Student: The target is bacterial xanthine phosphoribosyltransferase: MSYNAEKYVTWDEIQGRCLELARQILQTGKTYKKILVITRGGMFPAGILARELDIRHIETVCIDTYDTQTRKEPVLLKTPAVDYTQDVLVVDDLVDTGATLKMLRSMLQDSLVVTIFAKPEGEALVDLYHEKIAQNVWVRFPWDTYRQYVKPLAHEARGDGRD

The starting binder is: MKKVIEIDMNKETAKEFLEWVKKNNIKASAGMHQAEDGEFVVVVKTDEEDYDLSFKTIKEALDFLRELQKII

Co-folded model of the target and the binder:
Amino acid sequence: MSYNAEKYVTWDEIQGRCLELARQILQTGKTYKKILVITRGGMFPAGILARELDIRHIETVCIDTYDTQTRKEPVLLKTPAVDYTQDVLVVDDLVDTGATLKMLRSMLQDSLVVTIFAKPEGEALVDLYHEKIAQNVWVRFPWDTYRQYVKPLAHEARGDGRD
Amino acid sequence: MKKVIEIDMNKETAKEFLEWVKKNNIKASAGMHQAEDGEFVVVVKTDEEDYDLSFKTIKEALDFLRELQKII
């Protein structure tokens, strides 16, 4: 997959978009008492939504990407508890192709899946997203960069990406 | 590449759309967002055409989305 552009997102933008998303969720008239967070990116909007919606019961689903020579696929590292698959608010930061959501949807019932951003390939796999972004745009979140893209510190210590 | 068909929705057109989807066994997926003009848009993606279905309130949009999700 090649990217033709970048979108830098600030913490202020994240807070503003999540506040508006919380208002939209309240406007549905439905009250959600539990959040299921798609890690790791979903942790950041989920913190804001949990605060604004006054939700204290939060669980994560742990997903990794199985990277082989032939394909990338999401791997569920932990099955969510049964009571976090029904009538819950499911939160992620961005839906790209929707592979993670395709895997999780069969486990969910009467839940609202929300993201801050959605790309065209995945936008119809979330229930509610705040902003559409073009498929070929690399979104740079503030938790991945401060003012420019940087590697995780753990990679720096091992010399990853030296070549 | 697909053309996006834009429709301003009301109760009658929502019912007609759902009946059309059910009658023709349309394969689709759907989600929603709020557009810049403040209306709520249900995005419906099908094999042939995509649709932007605009509603005045999130309750109307969500109610429609839930009904659609039951039949797609």

Tutor: All structures and effects here are computed, and none has experimental confirmation.

Student: Is S29N in the binder predicted to gain affinity?

Tutor: Yes, predicted affinity improves. On the binder's second strand, S29 rests against target A124. The longer asparagine also reaches L125, and that extra packing may explain the gain. This mutant becomes the reference.

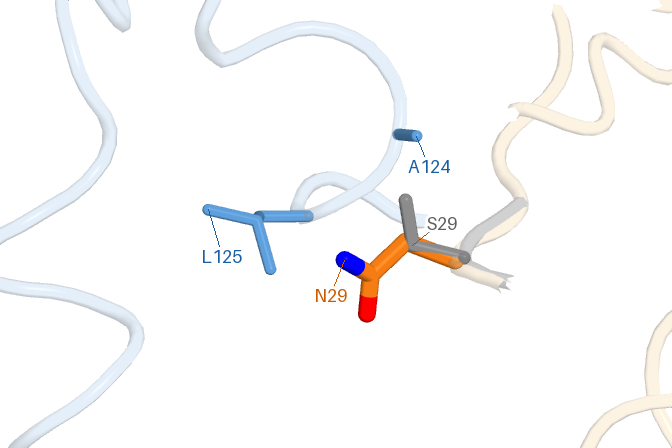
S29N beside target A124 and L125, with the old side chain gray, the new one orange and target residues blue. In every panel, a dashed line is a polar contact in that particular model; the text follows the consensus of the predictions, so the two can differ.

Student: How does predicted affinity change with N29V and Q34T?

Tutor: It falls sharply, and the model cannot place the binder reliably. In the reference, N29 packs against target A124 and L125, while Q34, on the same strand, hydrogen-bonds to target Q24. Shorter, branched side chains may miss these partners, but either substitution could be responsible.

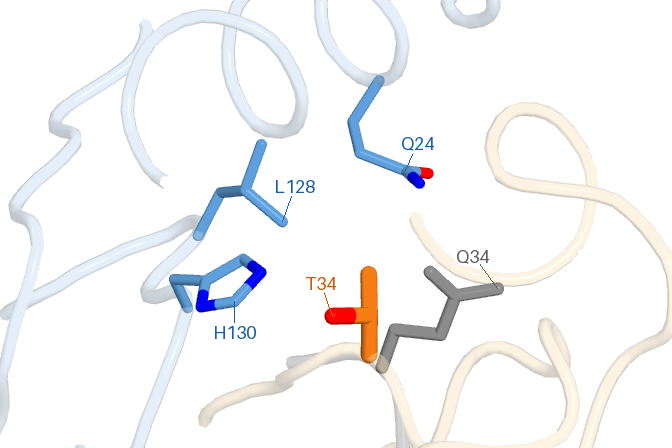
Q34T with target Q24, L128 and H130.

Student: True or false: L62F with Q69K is predicted to favor binding.

Tutor: True, strongly. Both sit on the binder's second helix. L62 touches target T28 and K30, whereas phenylalanine touches T28 and the hydrophobic L112. K69 turns a hydrogen bond with target D127 into a salt bridge. Binder R66 also pairs with target D110, though F40 and I58 lose some packing. Greasier packing and charge pairing could both contribute, and this becomes the reference.

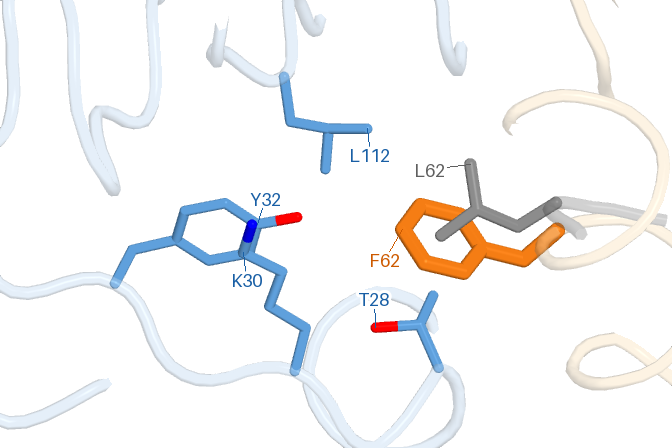
L62F with target T28, K30, Y32 and L112.

Student: Would you expect M32F to help the binder engage the target?

Tutor: No, it should hinder engagement considerably. Like methionine, phenylalanine at this strand position packs against target L128 and keeps the backbone hydrogen bonds to target D127 and Y129. The contacts don't explain the drop, though a rigid ring may fit less comfortably than a flexible chain.

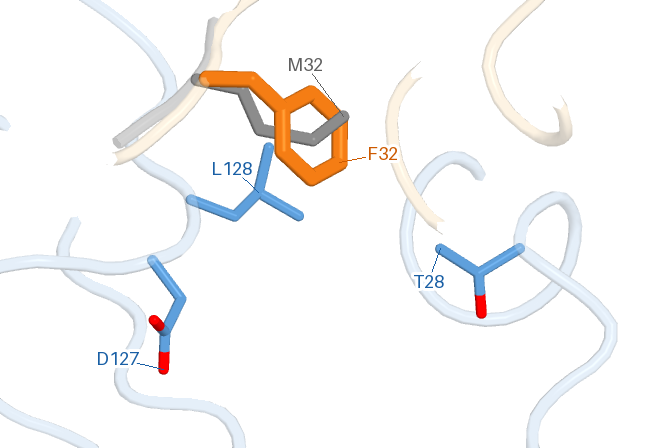
M32F with target T28, D127 and L128.

Student: Do V43F and F62V reduce the binder's predicted hold?

Tutor: Yes, greatly, and no dependable complex emerges. V43, on the binder's third strand, lies against target E123, where a ring might crowd. Valine at 62 might fall short of target L112. This mutant cannot separate the two effects.

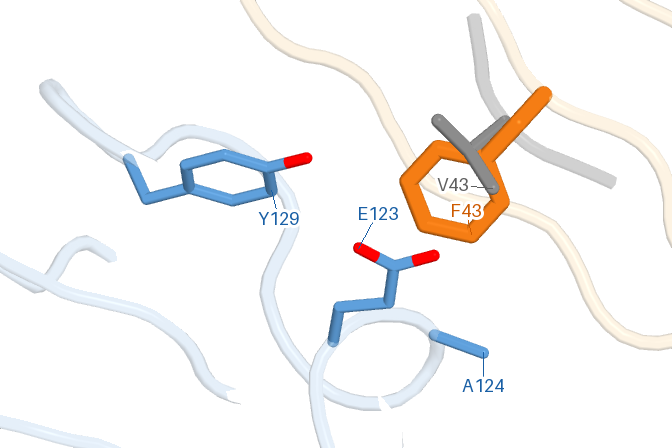
V43F with target E123, A124 and Y129.

Student: Would M32V with K45V help or hurt the modelled interaction?

Tutor: Hurt, badly, leaving the binder's position uncertain. Valine offers less reach than M32 toward target L128. K45, on the third strand, forms a salt bridge with target E123 and a hydrogen bond to the backbone of P120, and a valine side chain can do neither. Either loss could matter.

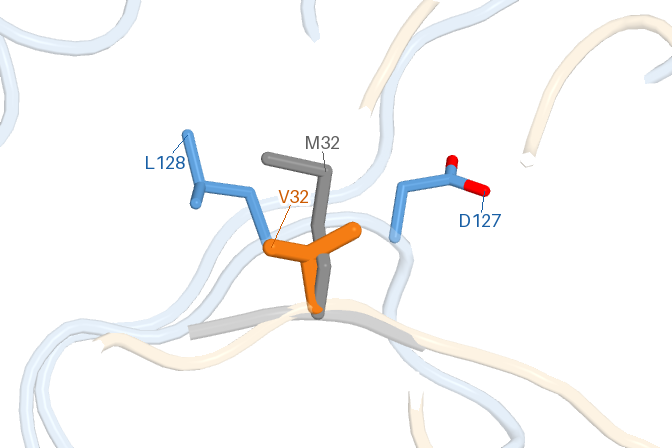
M32V laid onto the reference pose, with target D127 and L128.

Student: Is I58L with R66K predicted to gain affinity?

Tutor: No, predicted affinity is about unchanged, so the reference stays. On the second helix, leucine covers target Q24, Q27 and T28 just as isoleucine does. K66 finds no stable partner, giving up arginine's salt bridge with target D110 but also its closeness to the positive target K30. Those effects may offset each other.

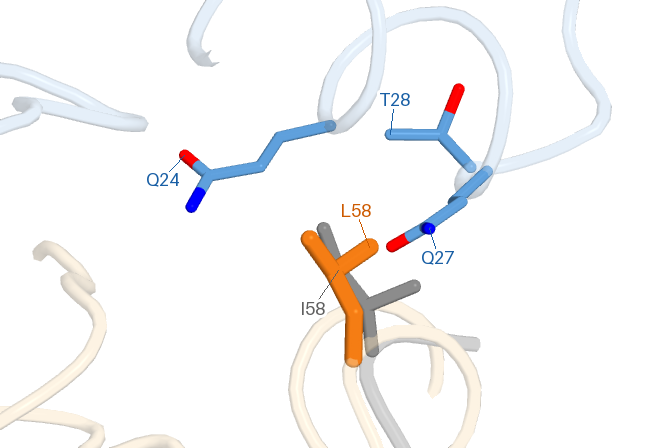
I58L with target Q24, Q27 and T28.

Student: What does H33Y do to predicted affinity?

Tutor: It holds roughly steady, and the substitution is not kept. Tyrosine preserves this strand residue's packing against target Y129 and adds K132. Binder N29 gains a hydrogen bond to target R105, while R66 loses its salt bridge. Either ring seems acceptable here.

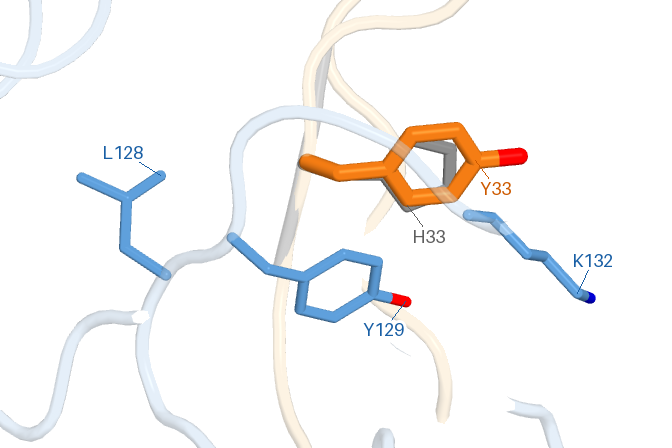
H33Y with target L128, Y129 and K132.

Student: True or false: I58D is predicted to favor binding.

Tutor: False; it should strongly disfavor binding, and the model finds no convincing arrangement. Isoleucine and leucine both pack against target Q24, Q27 and T28. Aspartate puts a short, charged group there, which is probably costly to shield from water.

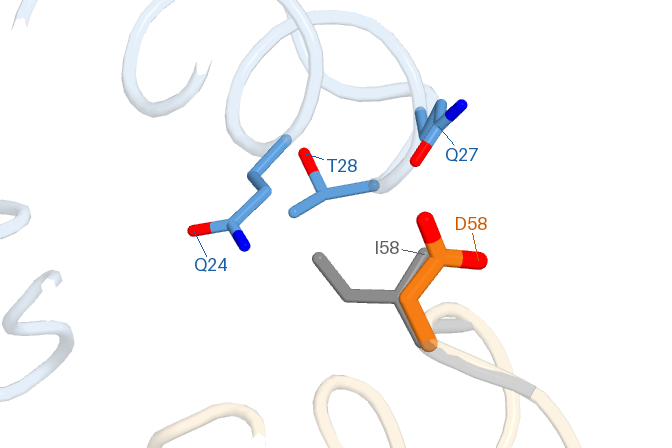
I58D laid onto the reference pose, with target Q24, Q27 and T28.

Student: Would you expect Q34P with K45E to help engagement?

Tutor: No, it should hinder it severely, with no reliable placement. Proline lacks the amide that bonds to target Q24 and can distort a strand. Glutamate at 45 would face target E123 with a like charge. Both are plausible causes.

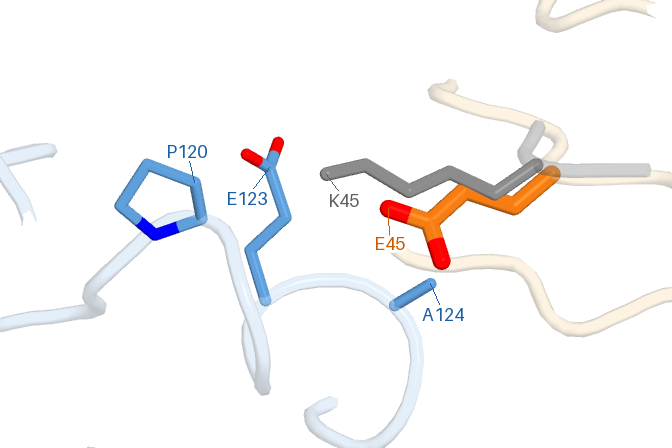
K45E with target P120, E123 and A124.

Student: Does F62V alone reduce the predicted hold?

Tutor: Yes, greatly. Valine still touches target T28 but no longer reaches L112, and binder R66 loses its salt bridge. Being hydrophobic is apparently insufficient here without size. This substitution could also account for the earlier drop with V43F, whose own effect remains unknown.

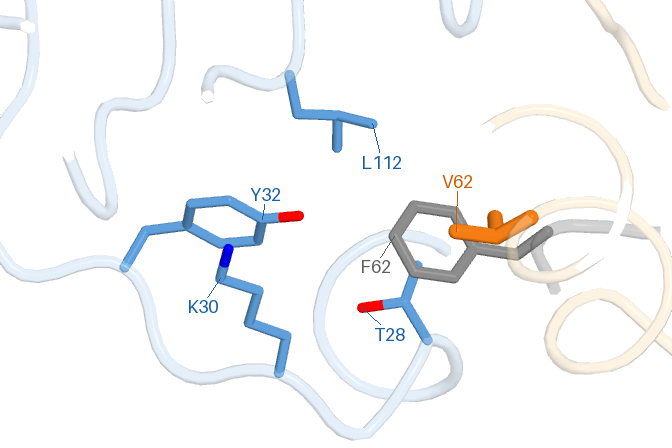
F62V with target T28, K30, Y32 and L112.

Student: Would N29V with F62H help or hurt the modelled interaction?

Tutor: Hurt, by a wide margin. V29 keeps target A124 but loses L125. H62 touches target T28 and K30 and hydrogen-bonds to target Y32, but leaves L112. Despite added contacts along the binder's helix, the lost hydrophobic packing may dominate, though neither substitution is isolated.

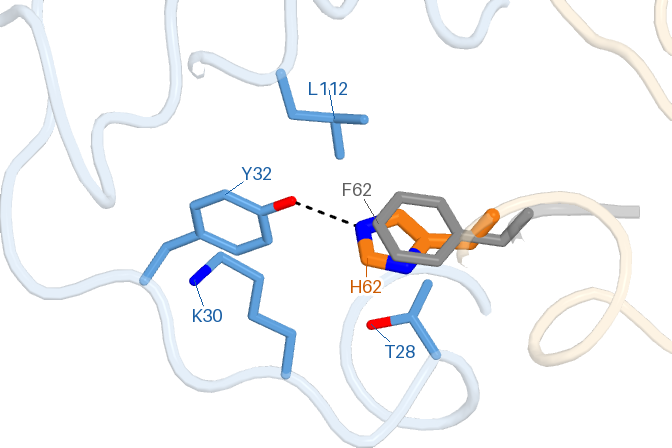
F62H with target T28, K30, Y32 and L112.

Student: Is G31W with F62Q predicted to gain affinity?

Tutor: No, predicted affinity drops steeply, and no trustworthy complex forms. G31, on the second strand, only grazes target E123, A124, V126 and D127. Tryptophan may be too bulky for that gap, while glutamine replaces the ring against target T28 and L112 with a polar chain. Either could do the damage.

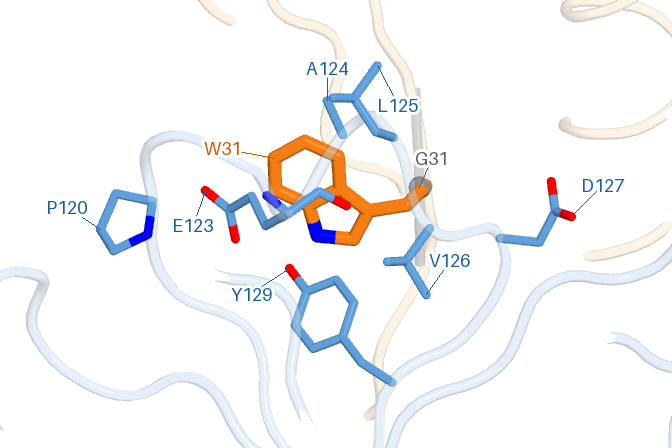
G31W laid onto the reference pose, with target P120, E123, A124, L125, V126, D127 and Y129.

Student: Describe the change in predicted affinity from A30V with R66E.

Tutor: It falls a long way, and the binder's placement is uncertain. Binder A30 makes a backbone hydrogen bond with target A124, which a branched side chain might disturb. Glutamate at 66 could repel target D110, arginine's partner. Their shares cannot be separated.

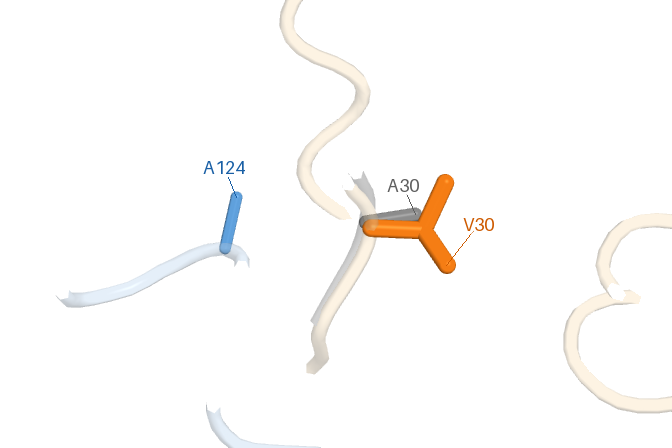
A30V with target A124.

Student: True or false: Q34Y is predicted to favor binding.

Tutor: False; it should disfavor binding heavily, with no dependable pose. Tyrosine probably cannot reproduce glutamine's hydrogen bond to target Q24 or fit the same space. The earlier threonine and proline mutants agree with a preference for glutamine, though each carries a second substitution.

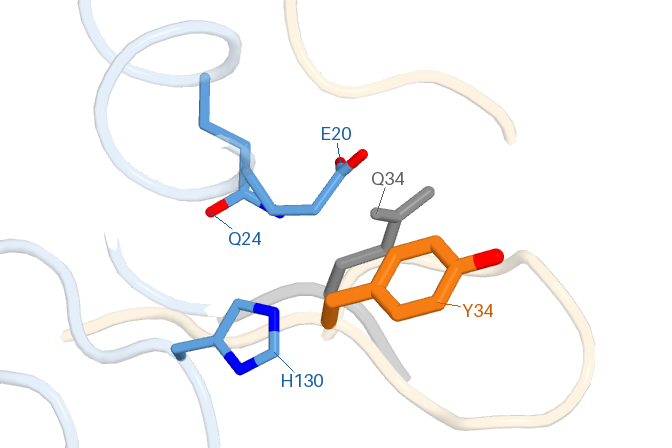
Q34Y with target E20, Q24 and H130.

Student: Would you expect N29P to help engagement?

Tutor: No, it should hinder it substantially. Proline keeps target A124 but loses L125, as valine does. It may also strain the strand just before binder A30 bonds to the target's backbone.

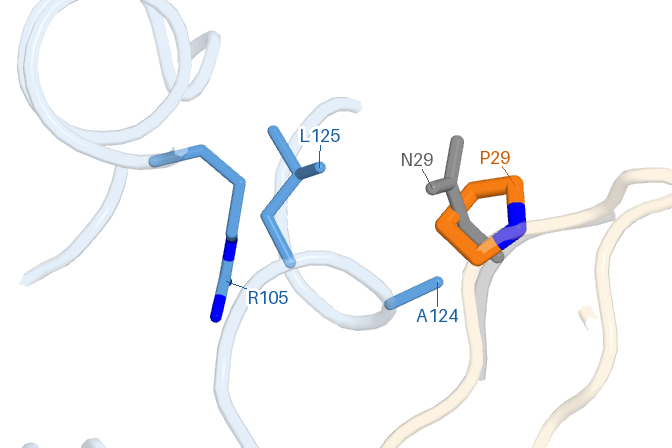
N29P with target R105, A124 and L125.

Student: Do G31A and F40W reduce the predicted hold?

Tutor: No, the predicted hold becomes firmer. Alanine's methyl group packs against target A124, V126, D127 and Y129. On the third strand, F40 only brushes target Q24, whereas tryptophan packs against Q24 and L128. Binder K69 adds a hydrogen bond to target V126's backbone, while F62 trades target L112 for K30 and R66 loses its salt bridge. Both substitutions plausibly fill gaps, so neither gets sole credit, and both are kept.

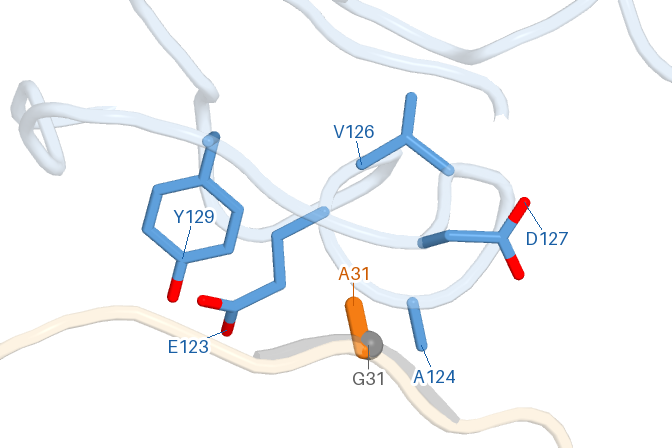
G31A with target E123, A124, V126, D127 and Y129.

Student: Which design is best overall?

Tutor: That last mutant, carrying S29N, G31A, F40W, L62F and Q69K. Its interface is confidently modelled, and it is predicted to bind far better than the starting binder: MKKVIEIDMNKETAKEFLEWVKKNNIKANAAMHQAEDGEWVVVVKTDEEDYDLSFKTIKEAFDFLRELKKII

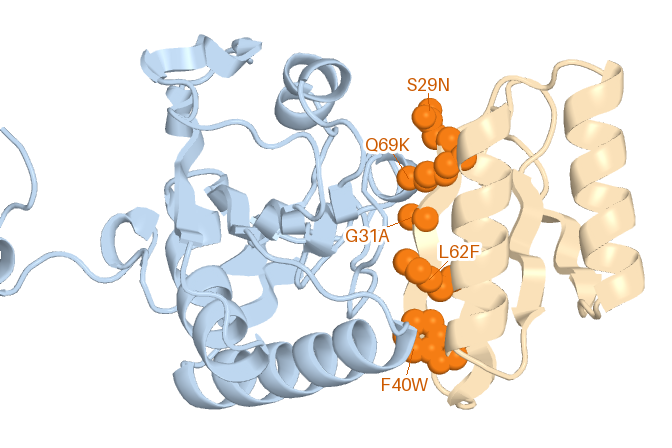
The final complex, with the target pale blue, the binder pale orange and side chains that differ from the start as orange spheres.

Student: What does this target want from a binder?

Tutor: The predictions favor a strand whose backbone, at binder positions 30 and 32, bonds to target A124, D127 and Y129. Along it, they favor asparagine at 29, small residues at 30 and 31, methionine at 32, and histidine or tyrosine at 33. Glutamine at 34 seems worth keeping, although its bond to target Q24 is not evident in the final model.

Around that strand, they favor tryptophan at 40 against target L128, alongside alanine at 31, then isoleucine or leucine at 58 and phenylalanine at 62 against target T28. Lysines at 45 and 69 complement target E123 and D127, while the salt bridge from 66 appears dispensable.

They argue against proline at 29, phenylalanine at 32, tyrosine at 34, aspartate at 58 and valine at 62. Bulk at 31, polar residues at 62 and acids at 45 or 66 also look unfavorable, but that evidence comes only from paired substitutions.